# Side-chain replacements in a nanobody against a DUF1844 protein

The target was the DUF1844 domain-containing protein from Candidatus Bathyarchaeota archaeon.

Target sequence: MSDPSGQPVELLQLDIEEILQFFISVTSTKSVLYLGANLTADQEPNKDLEKARISIDTTRMLVETLKPLISKEEAKQLNEVVSNLQLAYVKEAD

Starting nanobody, numbered sequentially rather than by an antibody scheme: EVQLVESGGGLVQAGGSLRLSCAASGFPLVVNNNYWYRQAPGKEREWVAAIYMFGRTDYADSVKGRFTISRDNSKNTVYLQMNSLKPEDTAVYYCNVAPGPPTSFGYSYWGQGTQVTVSS

Structure prediction before any mutation:
Amino acid sequence: MSDPSGQPVELLQLDIEEILQFFISVTSTKSVLYLGANLTADQEPNKDLEKARISIDTTRMLVETLKPLISKEEAKQLNEVVSNLQLAYVKEAD
Amino acid sequence: EVQLVESGGGLVQAGGSLRLSCAASGFPLVVNNNYWYRQAPGKEREWVAAIYMFGRTDYADSVKGRFTISRDNSKNTVYLQMNSLKPEDTAVYYCNVAPGPPTSFGYSYWGQGTQVTVSS
């Protein structure tokens, strides 16, 4: 297999399970950023607890929607991600 | 602060082994695709291995059977086990993270790289 990250793929070409996975990636990453984290050293913090709550809740809803389409072990992993984001939110809101 | 940090590079004799690590703090690797790339001096960066959101893996033909990518979700770390190393494997190895399905509009984040040198 050549470079799997190098091919452009439009979202509409994906099946619904893949679209859900993509947005889980995006909203969970946005959650971390809104909690004040940076992914690179030159990135400015964008802490915003109100948007963190929105993105975490969105991630949770996306995970609940995906669960019937994945294995129980995969669902457990995603539930742990959501739980860790919720815990991090509470710590930052303190 | 969240960063991707590669480690485990070094100098090794041909036929030897190394294990590279890529650790992230502050965001979950498990909800993303994780890749290893490498770049030898004067050459284009090339893809080496992928581990996808739910654990499926793919490898470049040049490393298949010798390299193994894995992820430890409890440590939020991706590994590259490199066995039967050859001088041709000499390169800087980079960790990369991107959204689940590969798209033209997603994010892509890179670590700083770790040097692997394989002597004959």

All structures and binding effects described here were computed, and however plausible, none was measured.

## Step 1: Tyr52Trp and Ser104Phe

With Tyr52Trp in CDR2 and Ser104Phe in CDR3, the modelled interface deteriorated relative to the parent, the best design so far. Trp52 reached target Phe22, but binder Pro99 lost its contact with that ring. Phe104 found only target Pro8, which serine already touched, so its bulk brought no new partner.

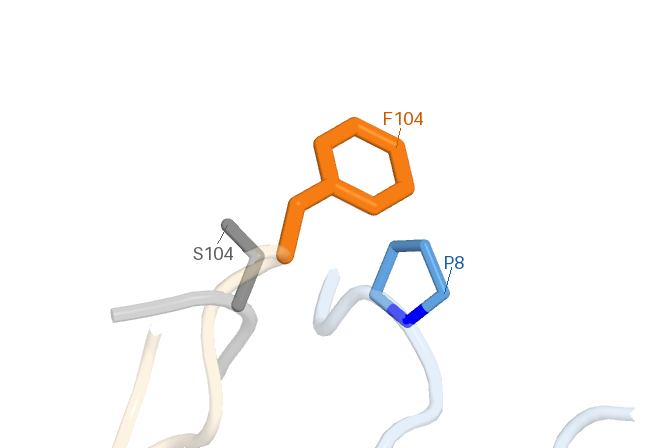
Ser104Phe beside target Pro8, with the old binder overlaid on the new pose, the old side chain gray, the new one orange and target residues blue. These views use one predicted model apiece and draw its polar contacts as dashes; a bond that most other predictions lack is treated as absent in the text.

## Step 2: Val31Ile and Asn32Gly

The CDR1 pair Val31Ile and Asn32Gly gave a predicted loss. Ile31 kept the backbone hydrogen bond to target Ser25 but no longer packed against target Ile24. The nanobody shifted, perhaps loosened by the flexible glycine, and its Val2 lost a backbone bond to target Asn38.

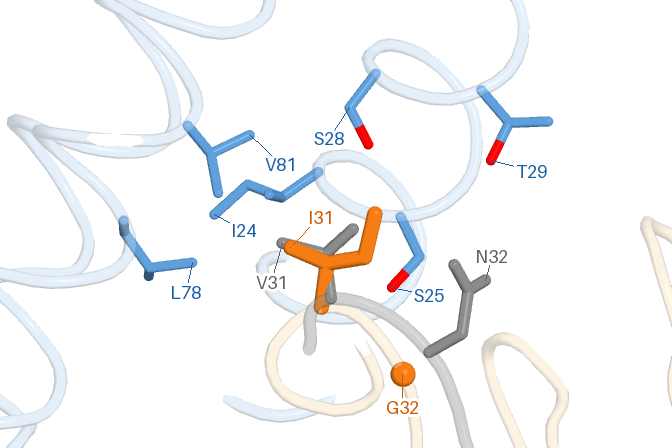
Val31Ile and Asn32Gly near target Ile24, Ser25, Thr29 and Val81.

## Step 3: Phe54Tyr, Tyr59Phe and Pro101Ile

Phe54Tyr and Tyr59Phe in CDR2, with Pro101Ile in CDR3, were expected to hurt. Tyr54 gave up target Ile70 and Leu78, a nonpolar patch that may suit a hydroxyl poorly. Ile101 lost target Gln21, while position 59 remained peripheral.

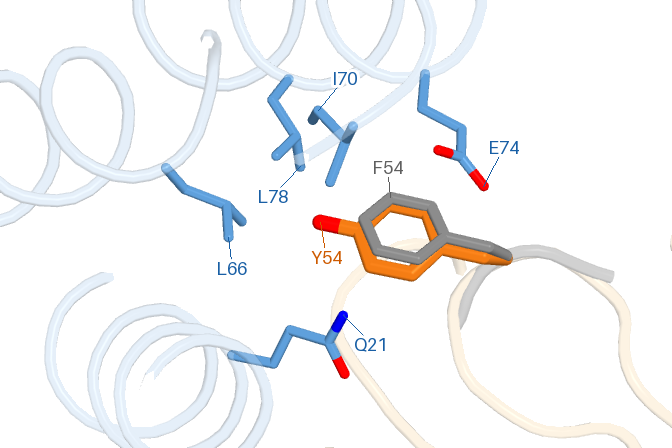
Phe54Tyr among target Gln21, Ile70, Glu74 and Leu78.

## Step 4: Gly100Ala and Tyr109Gly

Combining Gly100Ala and Tyr109Gly in CDR3 was predicted to destabilize the complex. Ala100 added a backbone hydrogen bond with target Phe22. Gly109, however, had no side chain to cover target Leu39 and Thr40, which plausibly outweighed that bond.

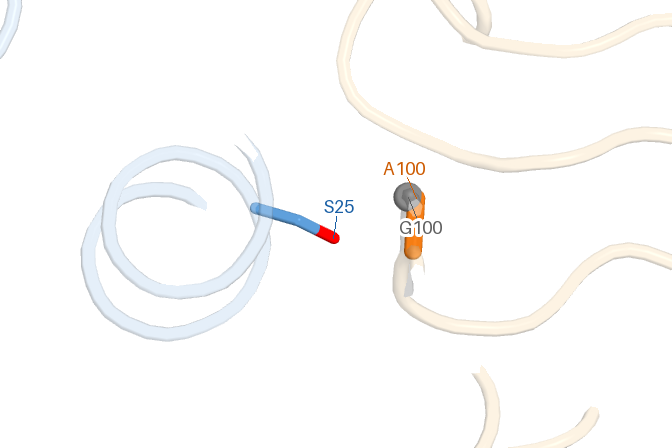
Gly100Ala beside target Ser25.

## Step 5: Met53Leu, Ala98Pro and Pro102Arg

Met53Leu, Ala98Pro and Pro102Arg brought a large predicted loss. The variant could not be placed reliably, leaving no new contacts to interpret. In the parent, Met53 had rested on target Gln21, while the other two touched little. Adding one proline and removing another may have reshaped CDR3.

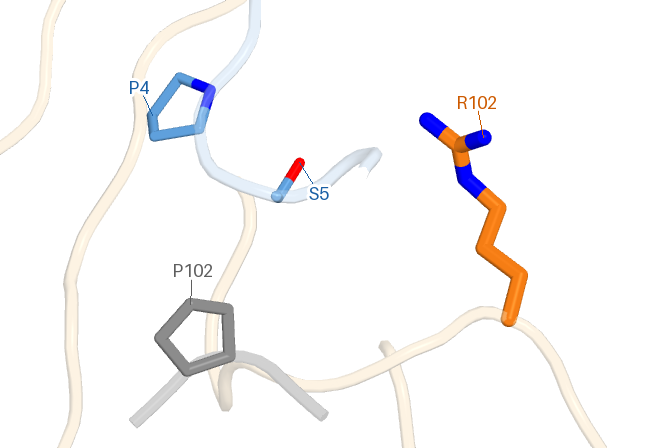
Pro102Arg near target Pro4 and Ser5, with the variant overlaid on the parent's pose.

## Step 6: Phe54His and Gly106Tyr

After Phe54His and Gly106Tyr, the modelled interface deteriorated sharply, and no trustworthy binding mode emerged. Histidine may have been too polar for target Ile70 and Leu78, or tyrosine too bulky where glycine had grazed target Phe22.

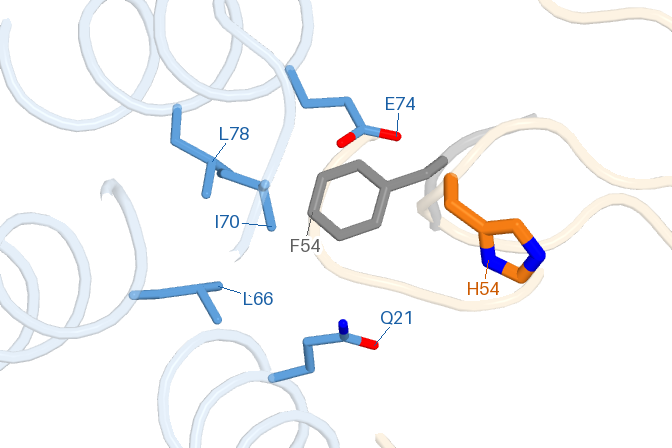
Phe54His near target Ile70, Glu74 and Leu78, with the variant overlaid on the parent's pose.

## Step 7: Tyr59Ile, Pro99Leu and Pro102Met

Tyr59Ile, Pro99Leu and Pro102Met were expected to hurt. Leu99 lay against target Thr29 instead of Phe22, Met102 reached target Leu11 and Phe22, and Ile59 made no lasting contact. The binder moved, and its Trp47 and Asp58 left target Met1. Removing two prolines may have cost useful loop rigidity.

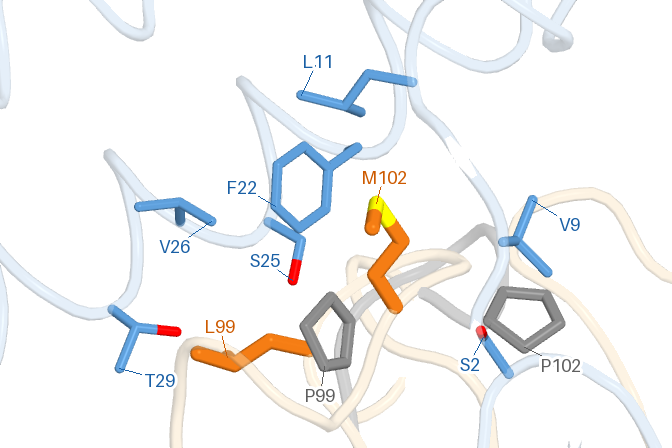
Pro99Leu and Pro102Met near target Leu11, Phe22 and Thr29.

## Step 8: Phe27Met, Met53Leu and Tyr107His

Phe27Met, Met53Leu and Tyr107His were predicted to destabilize the complex severely, leaving its geometry uncertain. In the parent, Phe27 had covered target Val32 and Leu39, and Tyr107 had both packed against and hydrogen-bonded to target Ser25 and Thr29. Losing either ring could have mattered, although Met53Leu was also present in step 5.

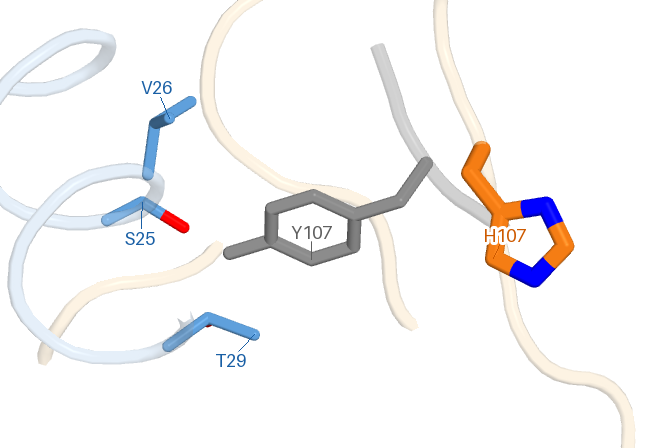
Tyr107His near target Ser25, Val26 and Thr29.

## Step 9: Asp58Asn and Tyr107Gln

A predicted loss followed Asp58Asn and Tyr107Gln. Asn58 let go of target Met1, and Gln107 retained none of tyrosine's contacts. Glutamine can form hydrogen bonds, but it apparently lacked the shape and reach to do so on this helix.

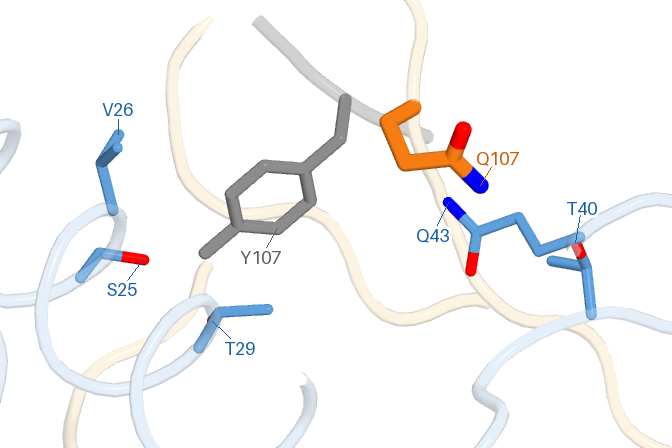
Tyr107Gln beside target Ser25, Val26 and Thr29.

## Step 10: Val30Ile, Asp58Asn and Ser104Thr

Val30Ile, Asp58Asn and Ser104Thr made no appreciable predicted difference, so the parent stayed. Ile30 reached target Gln77, and Thr104 gained packing on target Glu10 and a backbone bond with target Val9. Asn58 again left target Met1. Its tolerance here suggested that Tyr107Gln was the costlier replacement in step 9.

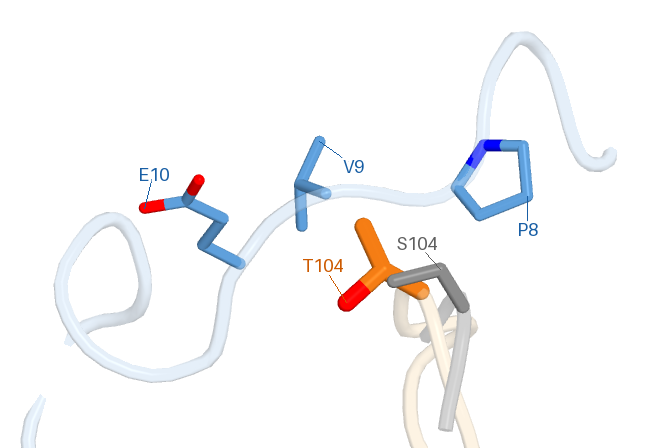
Ser104Thr beside target Pro8, Val9 and Glu10.

## Step 11: Gly26Trp, Gly106Lys and Tyr109Met

With Gly26Trp in CDR1 and Gly106Lys and Tyr109Met in CDR3, the modelled interface improved, and this variant became the parent. Where glycine had only brushed target Val32, Trp26 packed against target Leu35, probably burying exposed nonpolar surface. Lys106 hydrogen-bonded to the backbone of target Ser5, and Met109 kept target Leu39 covered. Their individual contributions could not be separated.

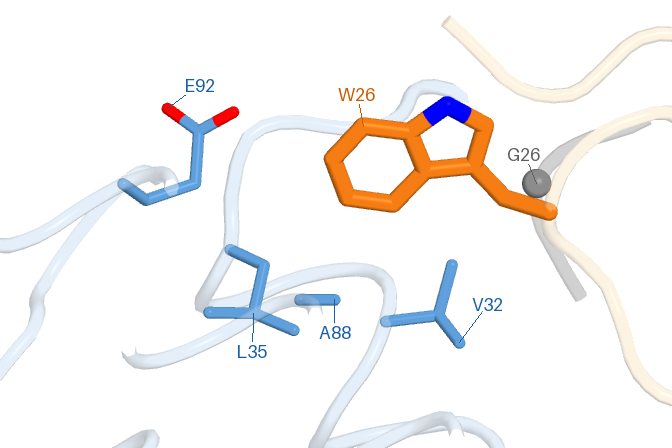
Gly26Trp near target Val32, Leu35, Ala88 and Glu92.

## Step 12: Pro99Gly, Gly100Ala and Pro101Phe

Pro99Gly, Gly100Ala and Pro101Phe were expected to hurt badly. Gly99 abandoned target Phe22 and Val26. Phe101 touched both but lost target Leu14 and Glu18, while Ala100 kept its backbone bond to target Ser25. The prolines had probably supplied loop shape as well as compact packing.

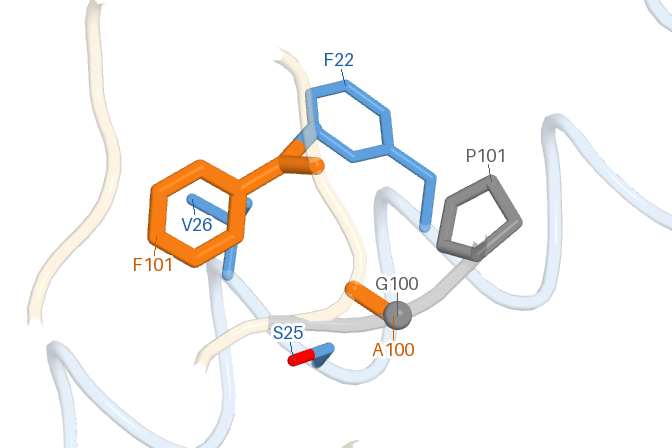
Gly100Ala and Pro101Phe near target Phe22, Ser25 and Val26, with the old binder overlaid on the new pose.

## Step 13: Pro28Val and Gly100Asp

Pro28Val in CDR1 and Gly100Asp in CDR3 produced a predicted gain, and both were carried forward. Asp100 kept the bond to target Ser25, added a backbone bond with target Phe22 and hydrogen-bonded to target Gln21, whose amide is a natural partner for a carboxylate. Position 28 moved from target Val81 to Thr29, and binder Phe27 gained target Asn84 and Leu85. Either loop could have supplied the benefit.

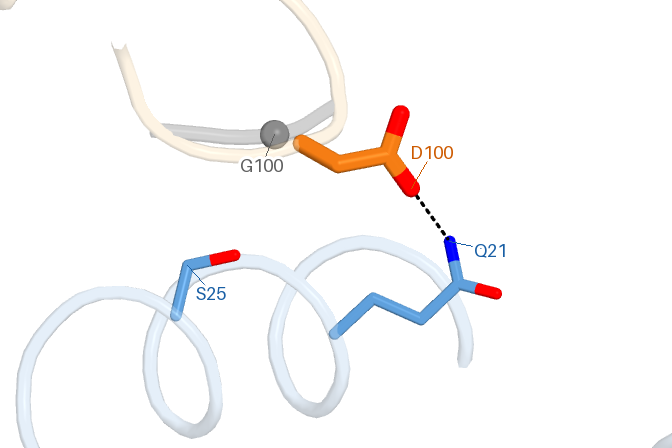
Gly100Asp beside target Gln21 and Ser25.

## Step 14: Tyr107Lys and Met109Tyr

Tyr107Lys and Met109Tyr were predicted to destabilize the complex strongly. Tyr109 still covered target Leu39, but Lys107 lost the hydrogen bonds to target Ser25 and Thr29, and binder Asp100 also released that serine. As with glutamine, a flexible polar chain seemed a poor substitute for the ring at 107.

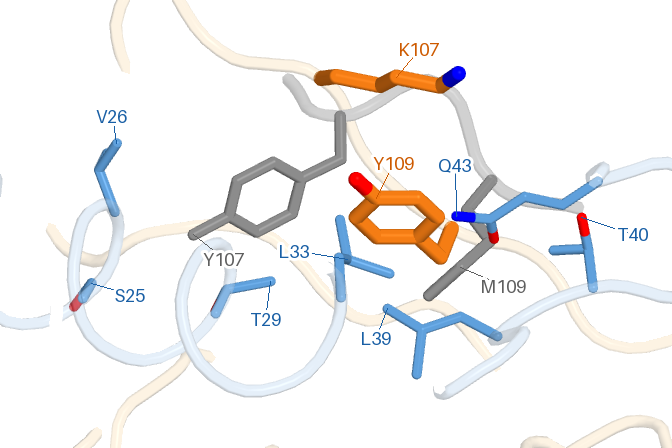
Tyr107Lys and Met109Tyr near target Ser25, Thr29 and Leu39.

## Step 15: Trp26Gly, Pro102Arg and Met109Tyr

The modelled interface deteriorated greatly with Trp26Gly, Pro102Arg and Met109Tyr. Gly26 surrendered the packing that tryptophan had by then made on target Val32, Leu35, Ala37 and Glu92, and the nanobody shifted. Tyr109 held target Leu39. Arg102 formed a salt bridge with target Glu18 and a backbone bond with target Val9, which evidently did not compensate.

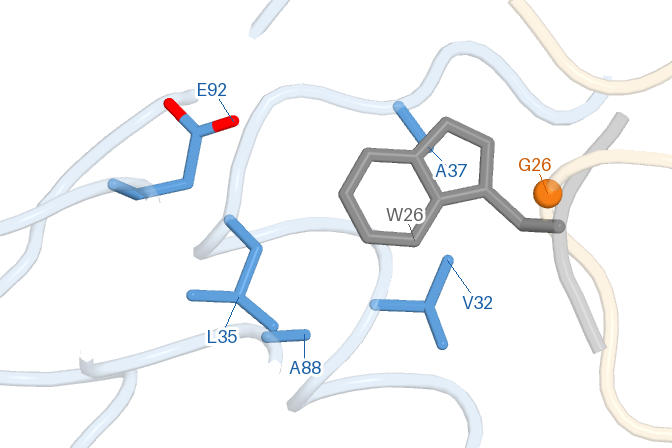
Trp26Gly near target Val32, Leu35, Ala37 and Glu92.

## Step 16: Trp26Gly and Lys106Gly

Restoring two starting residues through Trp26Gly and Lys106Gly caused a large predicted loss. The patch around target Leu35 was uncovered again, and the bond from position 106 to target Ser5 disappeared. Together with step 15, this pointed to Trp26 as an anchor, although it was never changed alone.

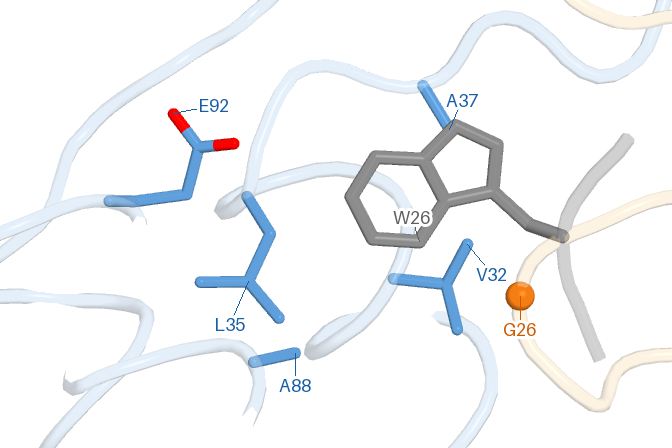
Trp26Gly beside target Val32, Leu35 and Ala88.

## Step 17: Asp58Tyr and Phe105Leu

Asp58Tyr and Phe105Leu left the modelled interface about as good as before, and neither was kept. Leu105 held target Phe22 and added Leu11, suggesting that an aliphatic side chain could serve here. Tyr58 only skimmed target Ser2, and binder Lys106 lost its bond to target Ser5.

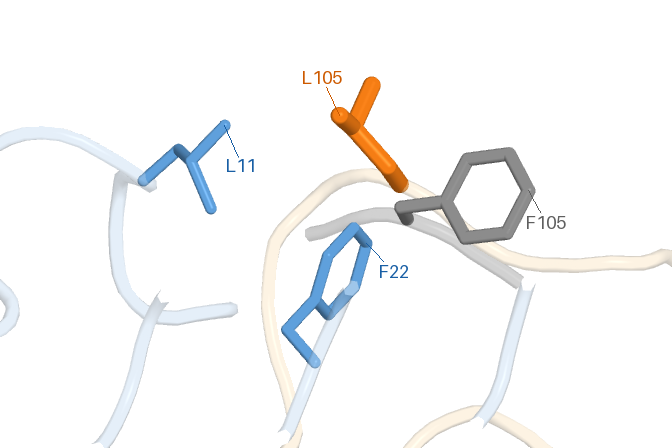
Phe105Leu beside target Leu11 and Phe22.

## Step 18: Pro99Ala and Thr103Ser

Pro99Ala and Thr103Ser were expected to hurt considerably. Both smaller side chains lost target Phe22, and Ala99 also lost target Val26. The binder moved, and its Tyr35 and Tyr37 left target Ser5. Even modest trimming seemed enough to unseat CDR3.

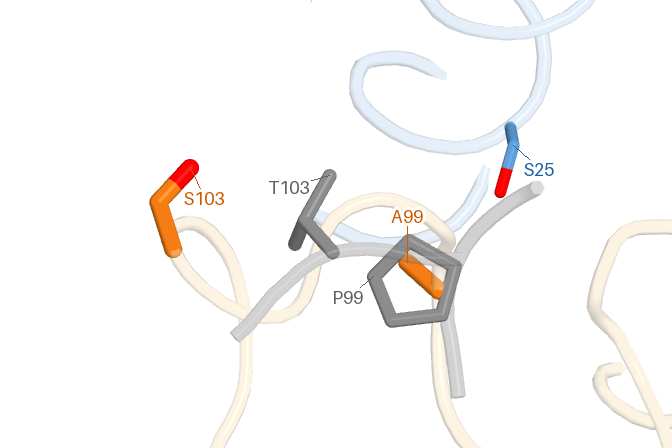
Pro99Ala and Thr103Ser near target Ser25, with the old binder overlaid on the new pose.

## What the predictions favored

The best design came from step 13 and carried Gly26Trp, Pro28Val, Gly100Asp, Gly106Lys and Tyr109Met. It was predicted to bind far better than the start, with moderate confidence in its interface.

Final sequence: EVQLVESGGGLVQAGGSLRLSCAASWFVLVVNNNYWYRQAPGKEREWVAAIYMFGRTDYADSVKGRFTISRDNSKNTVYLQMNSLKPEDTAVYYCNVAPDPPTSFKYSMWGQGTQVTVSS

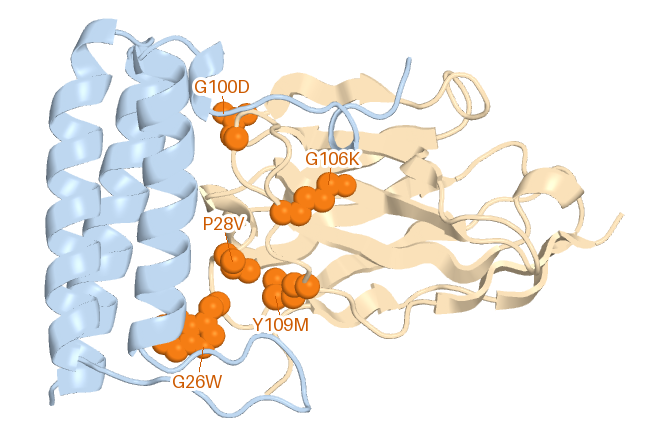
The whole final complex, with the target pale blue, the binder pale orange and side chains that differ from the start as orange spheres.

The predictions favored large aromatics in CDR1, with Trp26 over target Val32 and Leu35 and Phe27 against target Val32 and Leu85. In CDR2, they preferred the nonpolar Phe54 beside target Leu78. Around target Phe22, they favored compact packing from Pro99, Pro101 and Thr103, plus a hydrophobic residue at 105. The preferred polar partners were Asp100 for target Gln21, Tyr107 for target Ser25 and Thr29, and Lys106 for the backbone of target Ser5. Methionine at 109 sufficed to cover target Leu39.

Because replacements always came in groups, each preference remained an inference. The models argued against removing CDR3 prolines, putting polar rings at 54, replacing Tyr107, or shrinking positions 26 and 109 to glycine.